# Shaping a minibinder for a ShlB/FhaC/HecB family protein

The target is a ShlB/FhaC/HecB family hemolysin secretion/activation protein from Yersiniaceae.

Target sequence: GRPSCFSRLRSAGISRQRLQLGDATYQLNNLFYGQYSRDPLPGVEWLSLTDRSAVRGFSRSTQSGDNGWYLQNTLSRSFNLGATTLTPRLGADVGRILPRQDNSGWRSSAGVSSGATLRYRQALVDLEVSRGWILSNHATPEDPVQVLARFSYTF

Starting minibinder: SDSIKLTVVLKKNELNITLKGTPKNPKGVLKEIKKAFKLMLKAIKKAIKLLKKDKGTDFPIEIEIEED

Predicted starting complex, target first:
Amino acid sequence: GRPSCFSRLRSAGISRQRLQLGDATYQLNNLFYGQYSRDPLPGVEWLSLTDRSAVRGFSRSTQSGDNGWYLQNTLSRSFNLGATTLTPRLGADVGRILPRQDNSGWRSSAGVSSGATLRYRQALVDLEVSRGWILSNHATPEDPVQVLARFSYTF
Amino acid sequence: SDSIKLTVVLKKNELNITLKGTPKNPKGVLKEIKKAFKLMLKAIKKAIKLLKKDKGTDFPIEIEIEED
Repeated sequence: GRPSCFSRLRSAGISRQRLQLGDATYQLNNLFYGQYSRDPLPGVEWLSLTDRSAVRGFSRSTQSGDNGWYLQNTLSRSFNLGATTLTPRLGADVGRILPRQDNSGWRSSAGVSSGATLRYRQALVDLEVSRGWILSNHATPEDPVQVLARFSYTF
Repeated sequence: SDSIKLTVVLKKNELNITLKGTPKNPKGVLKEIKKAFKLMLKAIKKAIKLLKKDKGTDFPIEIEIEED
């Protein structure tokens, strides 16, 4: 028996670039993740493609598979307003999975997002609006626009 | 239908509130944001009360709210 001995190749990368445009400095963050396995993987090891950590803009993680990749890209700029930092951002994400269980071939998704983070001392407030699309040949209903608000306070 | 999910996690040194909304159309986005802000303020007030009474409780609270 060989079910507990399987090969899985994982690749992850983060890139951070400063983009100077006139007097403005922008930051471009890229996150790549890829996962390949010859053998079927248990569900807990599947890549969740339509997820906030991957392709943003979906209310549910409906696209998961044991093989796939995604690229999450975020462009941002910080403004210092005294003791407050405001960081608007724009995001664009894309990825694909190959779910072995349904044998339906590759499924692709894309998403866009816009948001801002406000930081003041120990408080962080974030608001993000996003939308995703299923680009594969499946007629899966897309979620509408997603609104995500976060508050964090450390004490 | 439109919905809002609210998650509150209260730890000894940290309060996190996450609110997620799914408006059905673009006109509902502003309405959803207004609801999200009001609910976030409510959740902060309740979390402060819990901190004064129970300190160290770490229970996520998930609230789903339908659009009226």

All structures and binding effects described here are computed predictions, not measurements.

## The binder's second strand and its flanking loops

The first mutant is Lys20Thr + Lys24Trp + Leu51Val, and it diminishes predicted binding relative to the starting design, our initial reference. In the reference, binder Lys20 hydrogen-bonds to the backbone of target Ser59 and rests on target Leu148. Binder Lys24, in a loop, grazes target Pro144, while Leu51, in the binder's helix, meets target Phe155. Shorter side chains at 20 and 51 may fall short of their partners, but the mutant cannot be placed reliably on the target.

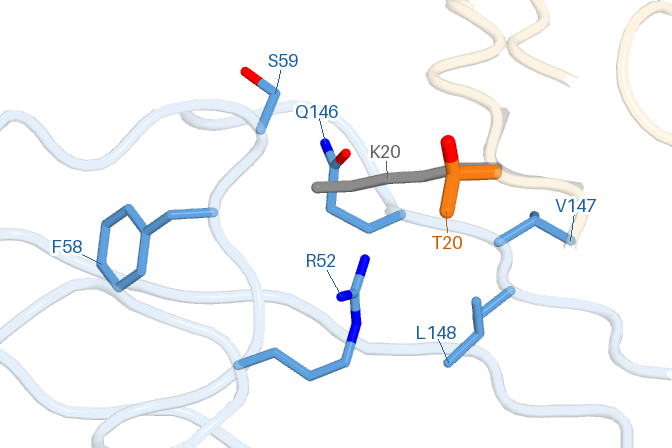
Lys20Thr near target Ser59 and Leu148, with the old side chain in gray, the new one in orange and target residues in blue. These views use one predicted model apiece and draw its polar contacts as dashes; the description keeps to bonds found in a majority of the models.

Leu15Phe + Ile17Thr + Thr18Lys is expected to weaken the complex. In the reference's second strand, Leu15 and Ile17 form backbone hydrogen bonds with target Tyr153 and Phe151. Binder Ile17 also lies against that phenylalanine, and binder Thr18 against target Arg150. The mutant's position is uncertain, but plausibly threonine covers an aromatic ring less well, and lysine brings positive charge too near the arginine.

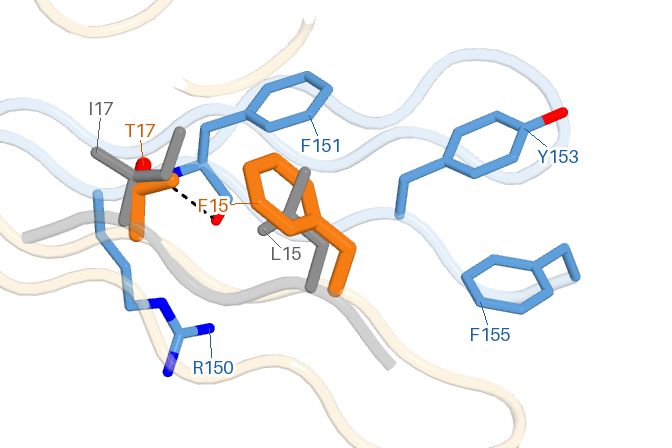
Leu15Phe + Ile17Thr beside target Arg150, Phe151 and Tyr153.

For Lys11Arg + Leu15Met + Pro23Arg, the modelled interface binds about as well as before, so the reference stays. Binder residue 11 still only brushes target Phe155, while binder Met15 adds contact with target Phe151. Unlike proline, arginine has a backbone NH to donate, and binder Arg23 gains a backbone hydrogen bond with target Val145. However, the proline's packing against target Val145 and Val147 goes, as does binder Val29's contact with Val145. Gains and losses may cancel.

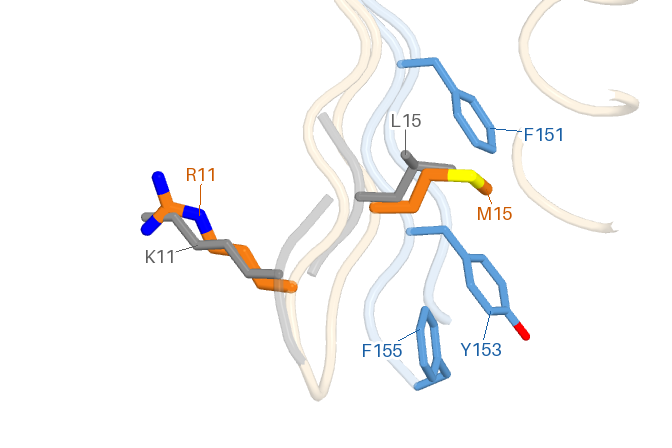
Leu15Met + Lys11Arg with target Phe151, Tyr153 and Phe155.

The predicted grip of Glu14Thr neither tightens nor loosens appreciably. Binder Glu14 skims the target from Ser152 to Phe155, whereas threonine forms a hydrogen bond to target Thr154. Binder Asn13 also settles against target Phe155. The added contacts bring no clear benefit, and the change is dropped.

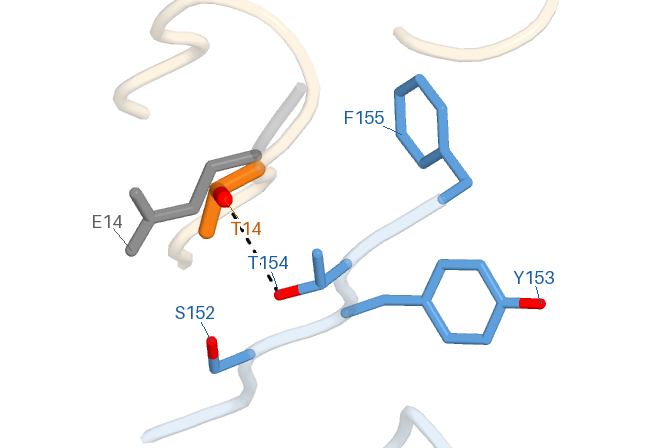
Glu14Thr opposite target Ser152, Tyr153, Thr154 and Phe155.

With Lys12Arg + Asn13Lys + Gly21Ala, the computed complex seems about as tightly bound, and the reference stands. Originally, binder Lys12 lightly touches target Phe155, and binder Asn13 and Gly21 make backbone hydrogen bonds to target Phe155 and Val147. The mutant has no dependable binding geometry, so whether those bonds survive is unknown and the tie deserves caution.

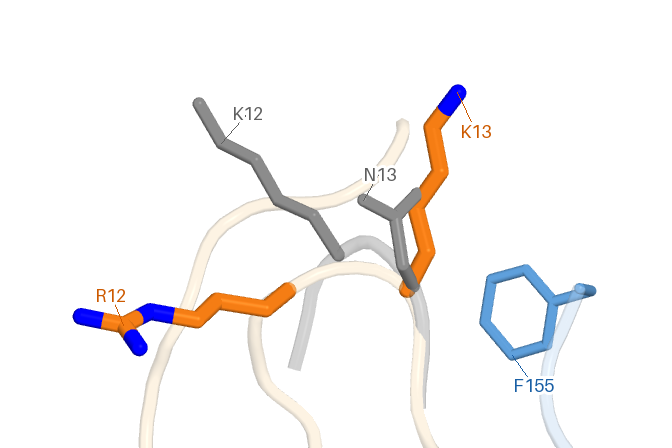
Asn13Lys + Lys12Arg near target Phe155.

Next comes Ser3His + Gly21Ala + Pro23Ile, which enhances predicted binding and becomes the reference. Binder residue 3 has no lasting target contact in either form, and binder Ala21 keeps the backbone bond to target Val147. Binder Ile23 gains a backbone bond to target Val145 while still lying against Val147, a combination arginine did not manage. That may outweigh the lost contact between binder Met40 and target Phe151, although no single change can be credited.

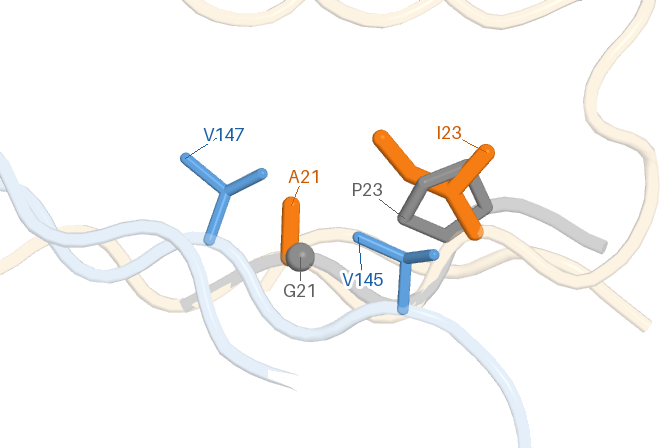
Pro23Ile + Gly21Ala alongside target Val145 and Val147.

Leu10Phe + Asn16Arg + Ile17Val is expected to weaken the complex. Binder residue 10 still meets target Phe155, and binder Val17 retains both backbone bonding and packing with target Phe151. The clearest difference is at binder position 16, which trades a hydrogen bond to target Ser152 for contact with target Arg150. Losing that bond while pairing like charges is a plausible cost, though the other changes may contribute.

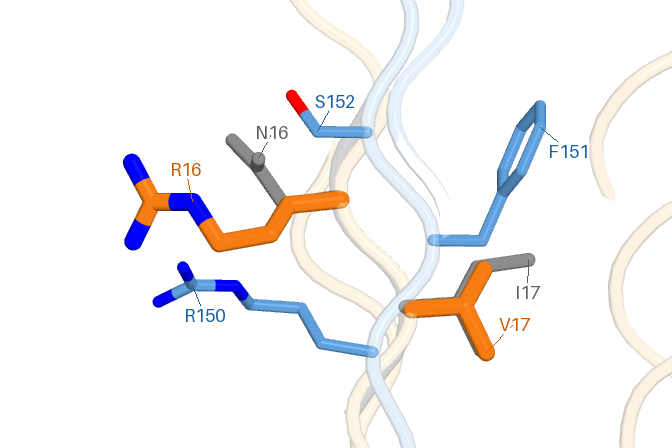
Ile17Val + Asn16Arg across from target Arg150, Phe151 and Ser152.

For Lys24Ala, the interface is predicted to bind much the same, and the lysine stays. Either residue in this binder loop rests against target Pro144, suggesting that the long, charged side chain adds little.

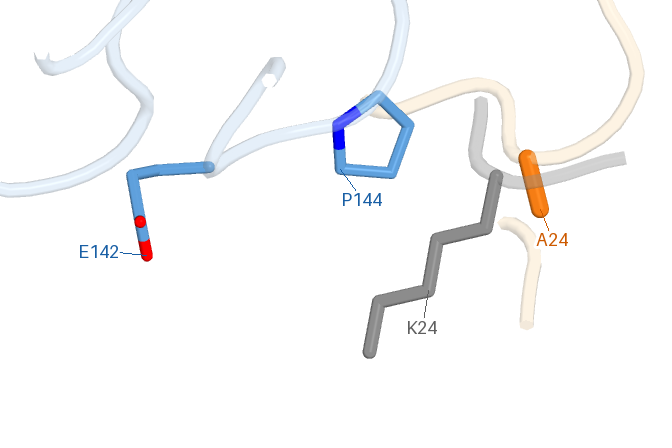
Lys24Ala near target Glu142 and Pro144.

## Side chains along the paired strands

The modelled grip of Lys20Glu + Ile23Val + Thr57Gly tightens greatly, making it the new reference. Binder Glu20 keeps the lysine's contact with target Leu148 and adds a salt bridge to target Arg52. Binder Val23 holds the backbone bond to target Val145 but gives up packing with Val147, and binder residue 57 makes no steady target contact before or after.

The binder's helix also gains contacts: its Ile33, Phe37 and Met40 now meet target Leu127, Val125 and Phe151, respectively. Swapping a positive charge for a negative one near an arginine is an appealing explanation for the gain, but the three changes arrive together.

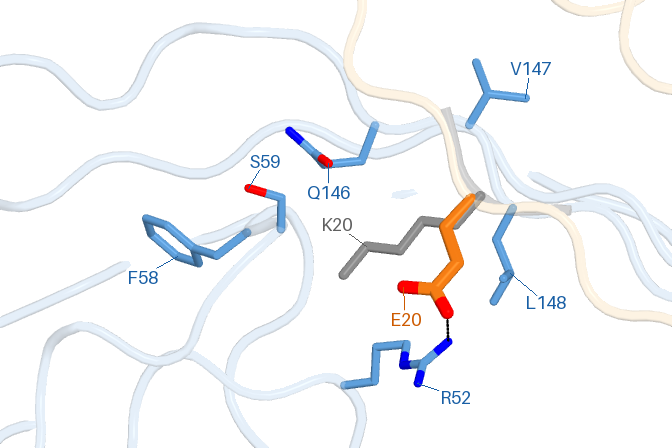
Lys20Glu with target Arg52, Ser59 and Leu148.

With Asn13Met + Ile17Tyr + Leu19Trp, the predicted complex seems far more loosely bound. In the reference, these binder positions form backbone hydrogen bonds with target Phe155, Phe151 and Ala149. Bulky rings at 17 and 19 might crowd the paired strands apart, but no trustworthy arrangement of the mutant emerges to confirm this.

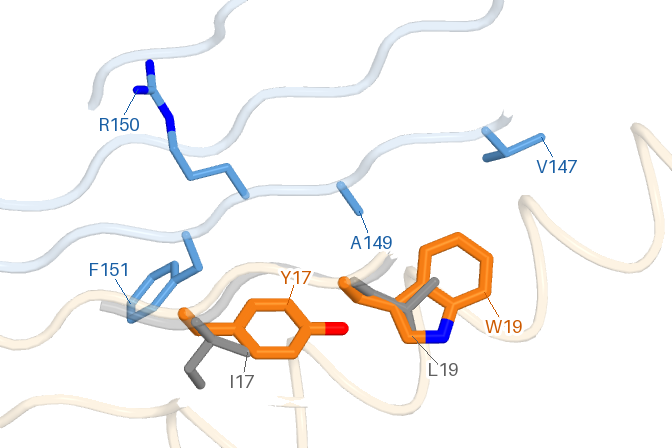
Ile17Tyr + Leu19Trp beside target Val147, Ala149 and Phe151.

Here Asn13Lys is examined alone, and predicted binding is sharply diminished. The backbone bond to target Phe155 persists, and binder Thr18 even gains contact with target Arg150, so the contacts do not explain the loss. The same change appeared in an earlier, roughly neutral mutant, so its cost may depend on the surrounding sequence.

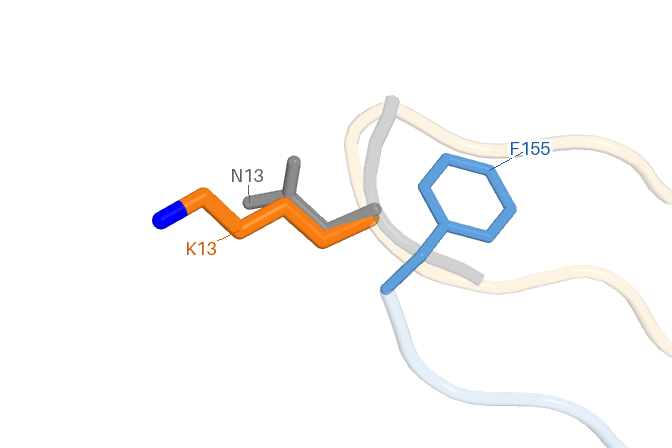
Asn13Lys next to target Phe155.

Glu14Thr, tried again on the current reference, is expected to weaken the complex. The hydrogen bond to target Thr154 appears again, and binder Ile33 reaches target Val147. This time, though, binder Leu15 loses contact with target Phe151, and binder Phe37 with target Val125. A once neutral change may now disturb hydrophobic packing worth more than the new bond.

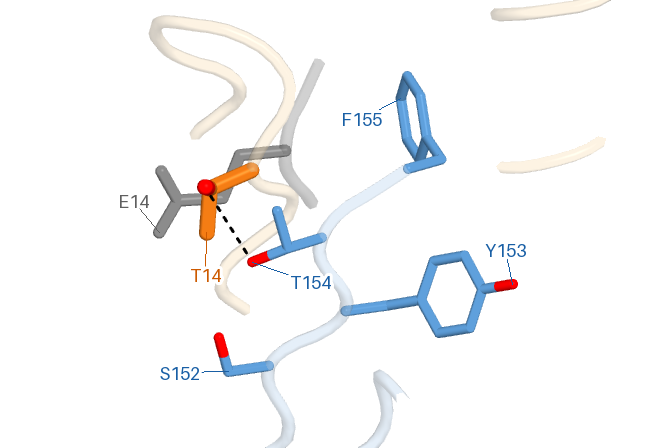
Glu14Thr alongside the target stretch from Ser152 to Phe155.

## Where helix and strand meet the target's sheet

For Glu14Ala + Thr22Leu + Phe37Gln, the modelled interface binds worse. Binder residue 14 remains peripheral. Binder Leu22 keeps contact with target Pro144 and Gln146 and reaches Ser59, but lacks the threonine's hydrogen bond to Gln146. In the binder's helix, Phe37 covers target Val125 and Leu127, whereas polar glutamine finds no stable partner. Binder Glu20 also loses its salt bridge, and binder Leu10 its contact with target Phe155. Any of these losses could matter.

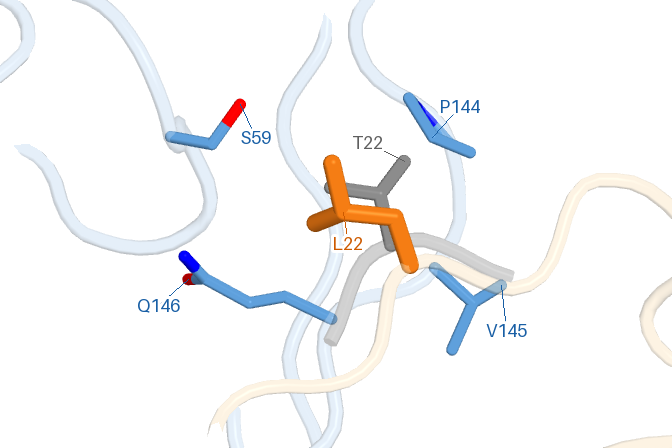
Thr22Leu among target Ser59, Pro144 and Gln146.

The predicted grip of Leu19Lys + Glu20Leu + Lys24Ile loosens greatly. Binder Leu20 still lies against target Leu148 but cannot form the salt bridge to Arg52. Binder Lys19 keeps its backbone bond to target Ala149, yet brings a charge to a largely nonpolar surface. Both are likely liabilities. Binder residue 24 still just grazes target Pro144, and a new contact between binder Thr18 and target Arg150 does not compensate.

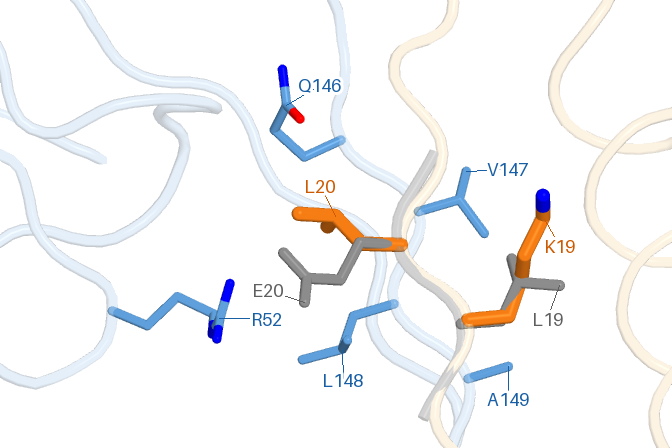
Glu20Leu + Leu19Lys with target Arg52, Leu148 and Ala149.

With Leu15Ala + Leu19Lys + Ile44Thr, the computed complex seems much more loosely bound. In the reference, Leu15 from the binder's strand and Ile44 from its helix both press against target Phe151. Smaller or more polar replacements probably strip away that cover, and lysine at 19 may add to the cost. This remains inference, since the mutant's placement is unresolved.

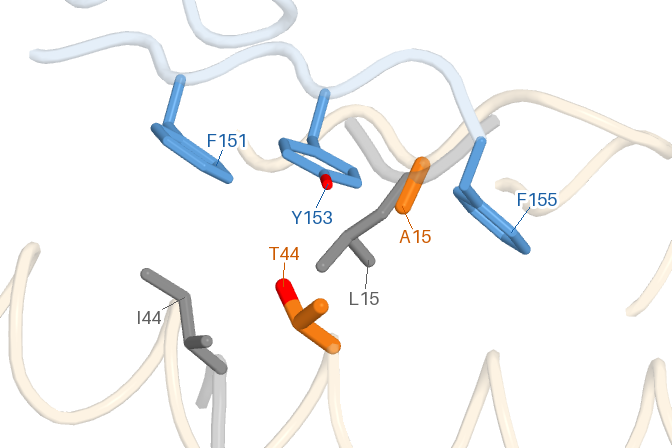
Leu15Ala + Ile44Thr around target Phe151, Tyr153 and Phe155.

Here Met40Ile is examined alone, and it enhances predicted binding, becoming the reference. In the binder's helix, methionine touches target Ala149, Arg150 and Phe151, while isoleucine keeps only the nonpolar partners, Ala149 and Phe151. No added contact explains the gain. Perhaps the compact, branched side chain fits this patch while giving up less flexibility on binding.

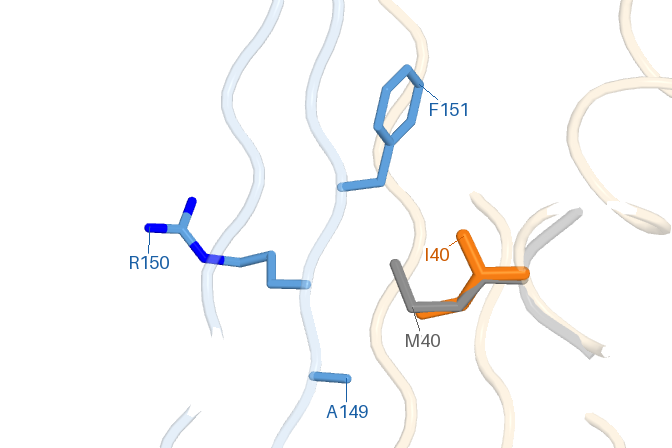
Met40Ile facing target Ala149, Arg150 and Phe151.

## The interface as a whole

The best design carries Ser3His + Lys20Glu + Gly21Ala + Pro23Val + Met40Ile + Thr57Gly. It is predicted to bind far better than the start, and its interface is modelled with confidence.

Final sequence: SDHIKLTVVLKKNELNITLEATVKNPKGVLKEIKKAFKLILKAIKKAIKLLKKDKGGDFPIEIEIEED

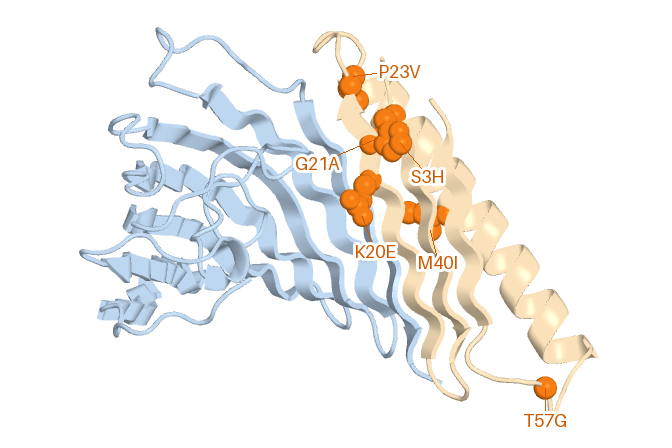
The final complex, with the target in pale blue, the binder in pale orange and side chains that differ from the start as orange spheres.

The predictions favor a binder that extends the target's sheet. Binder residues 13, 15, 17, 19, 21 and 23 make backbone hydrogen bonds with target Phe155, Tyr153, Phe151, Ala149, Val147 and Val145, respectively. Along this run, the favored side chains are asparagine at 13, medium-sized aliphatic ones at 15, 17 and 19, a small one at 21, and valine or isoleucine in place of proline at 23. Between them, polar binder residues find specific partners: Asn16 with target Ser152, Glu20 with target Arg52 and Thr22 with target Gln146.

They also favor a hydrophobic helix face. Binder Val29, Ile33 and Phe37 cover the patch around target Val129, Leu127 and Val125, binder Ile40 and Ile44 meet target Phe151, and binder Leu51 meets target Phe155. Isoleucine at 40 is the only improvement isolated as a single change.

In the improved binder, the predictions argue against lysine at 13 and threonine at 14. Less certainly, because the changes came in groups, they disfavor positive charge at 16, 18 or 19, large rings at 17 and 19, loss of the acidic residue at 20, and polar replacements on the helix face.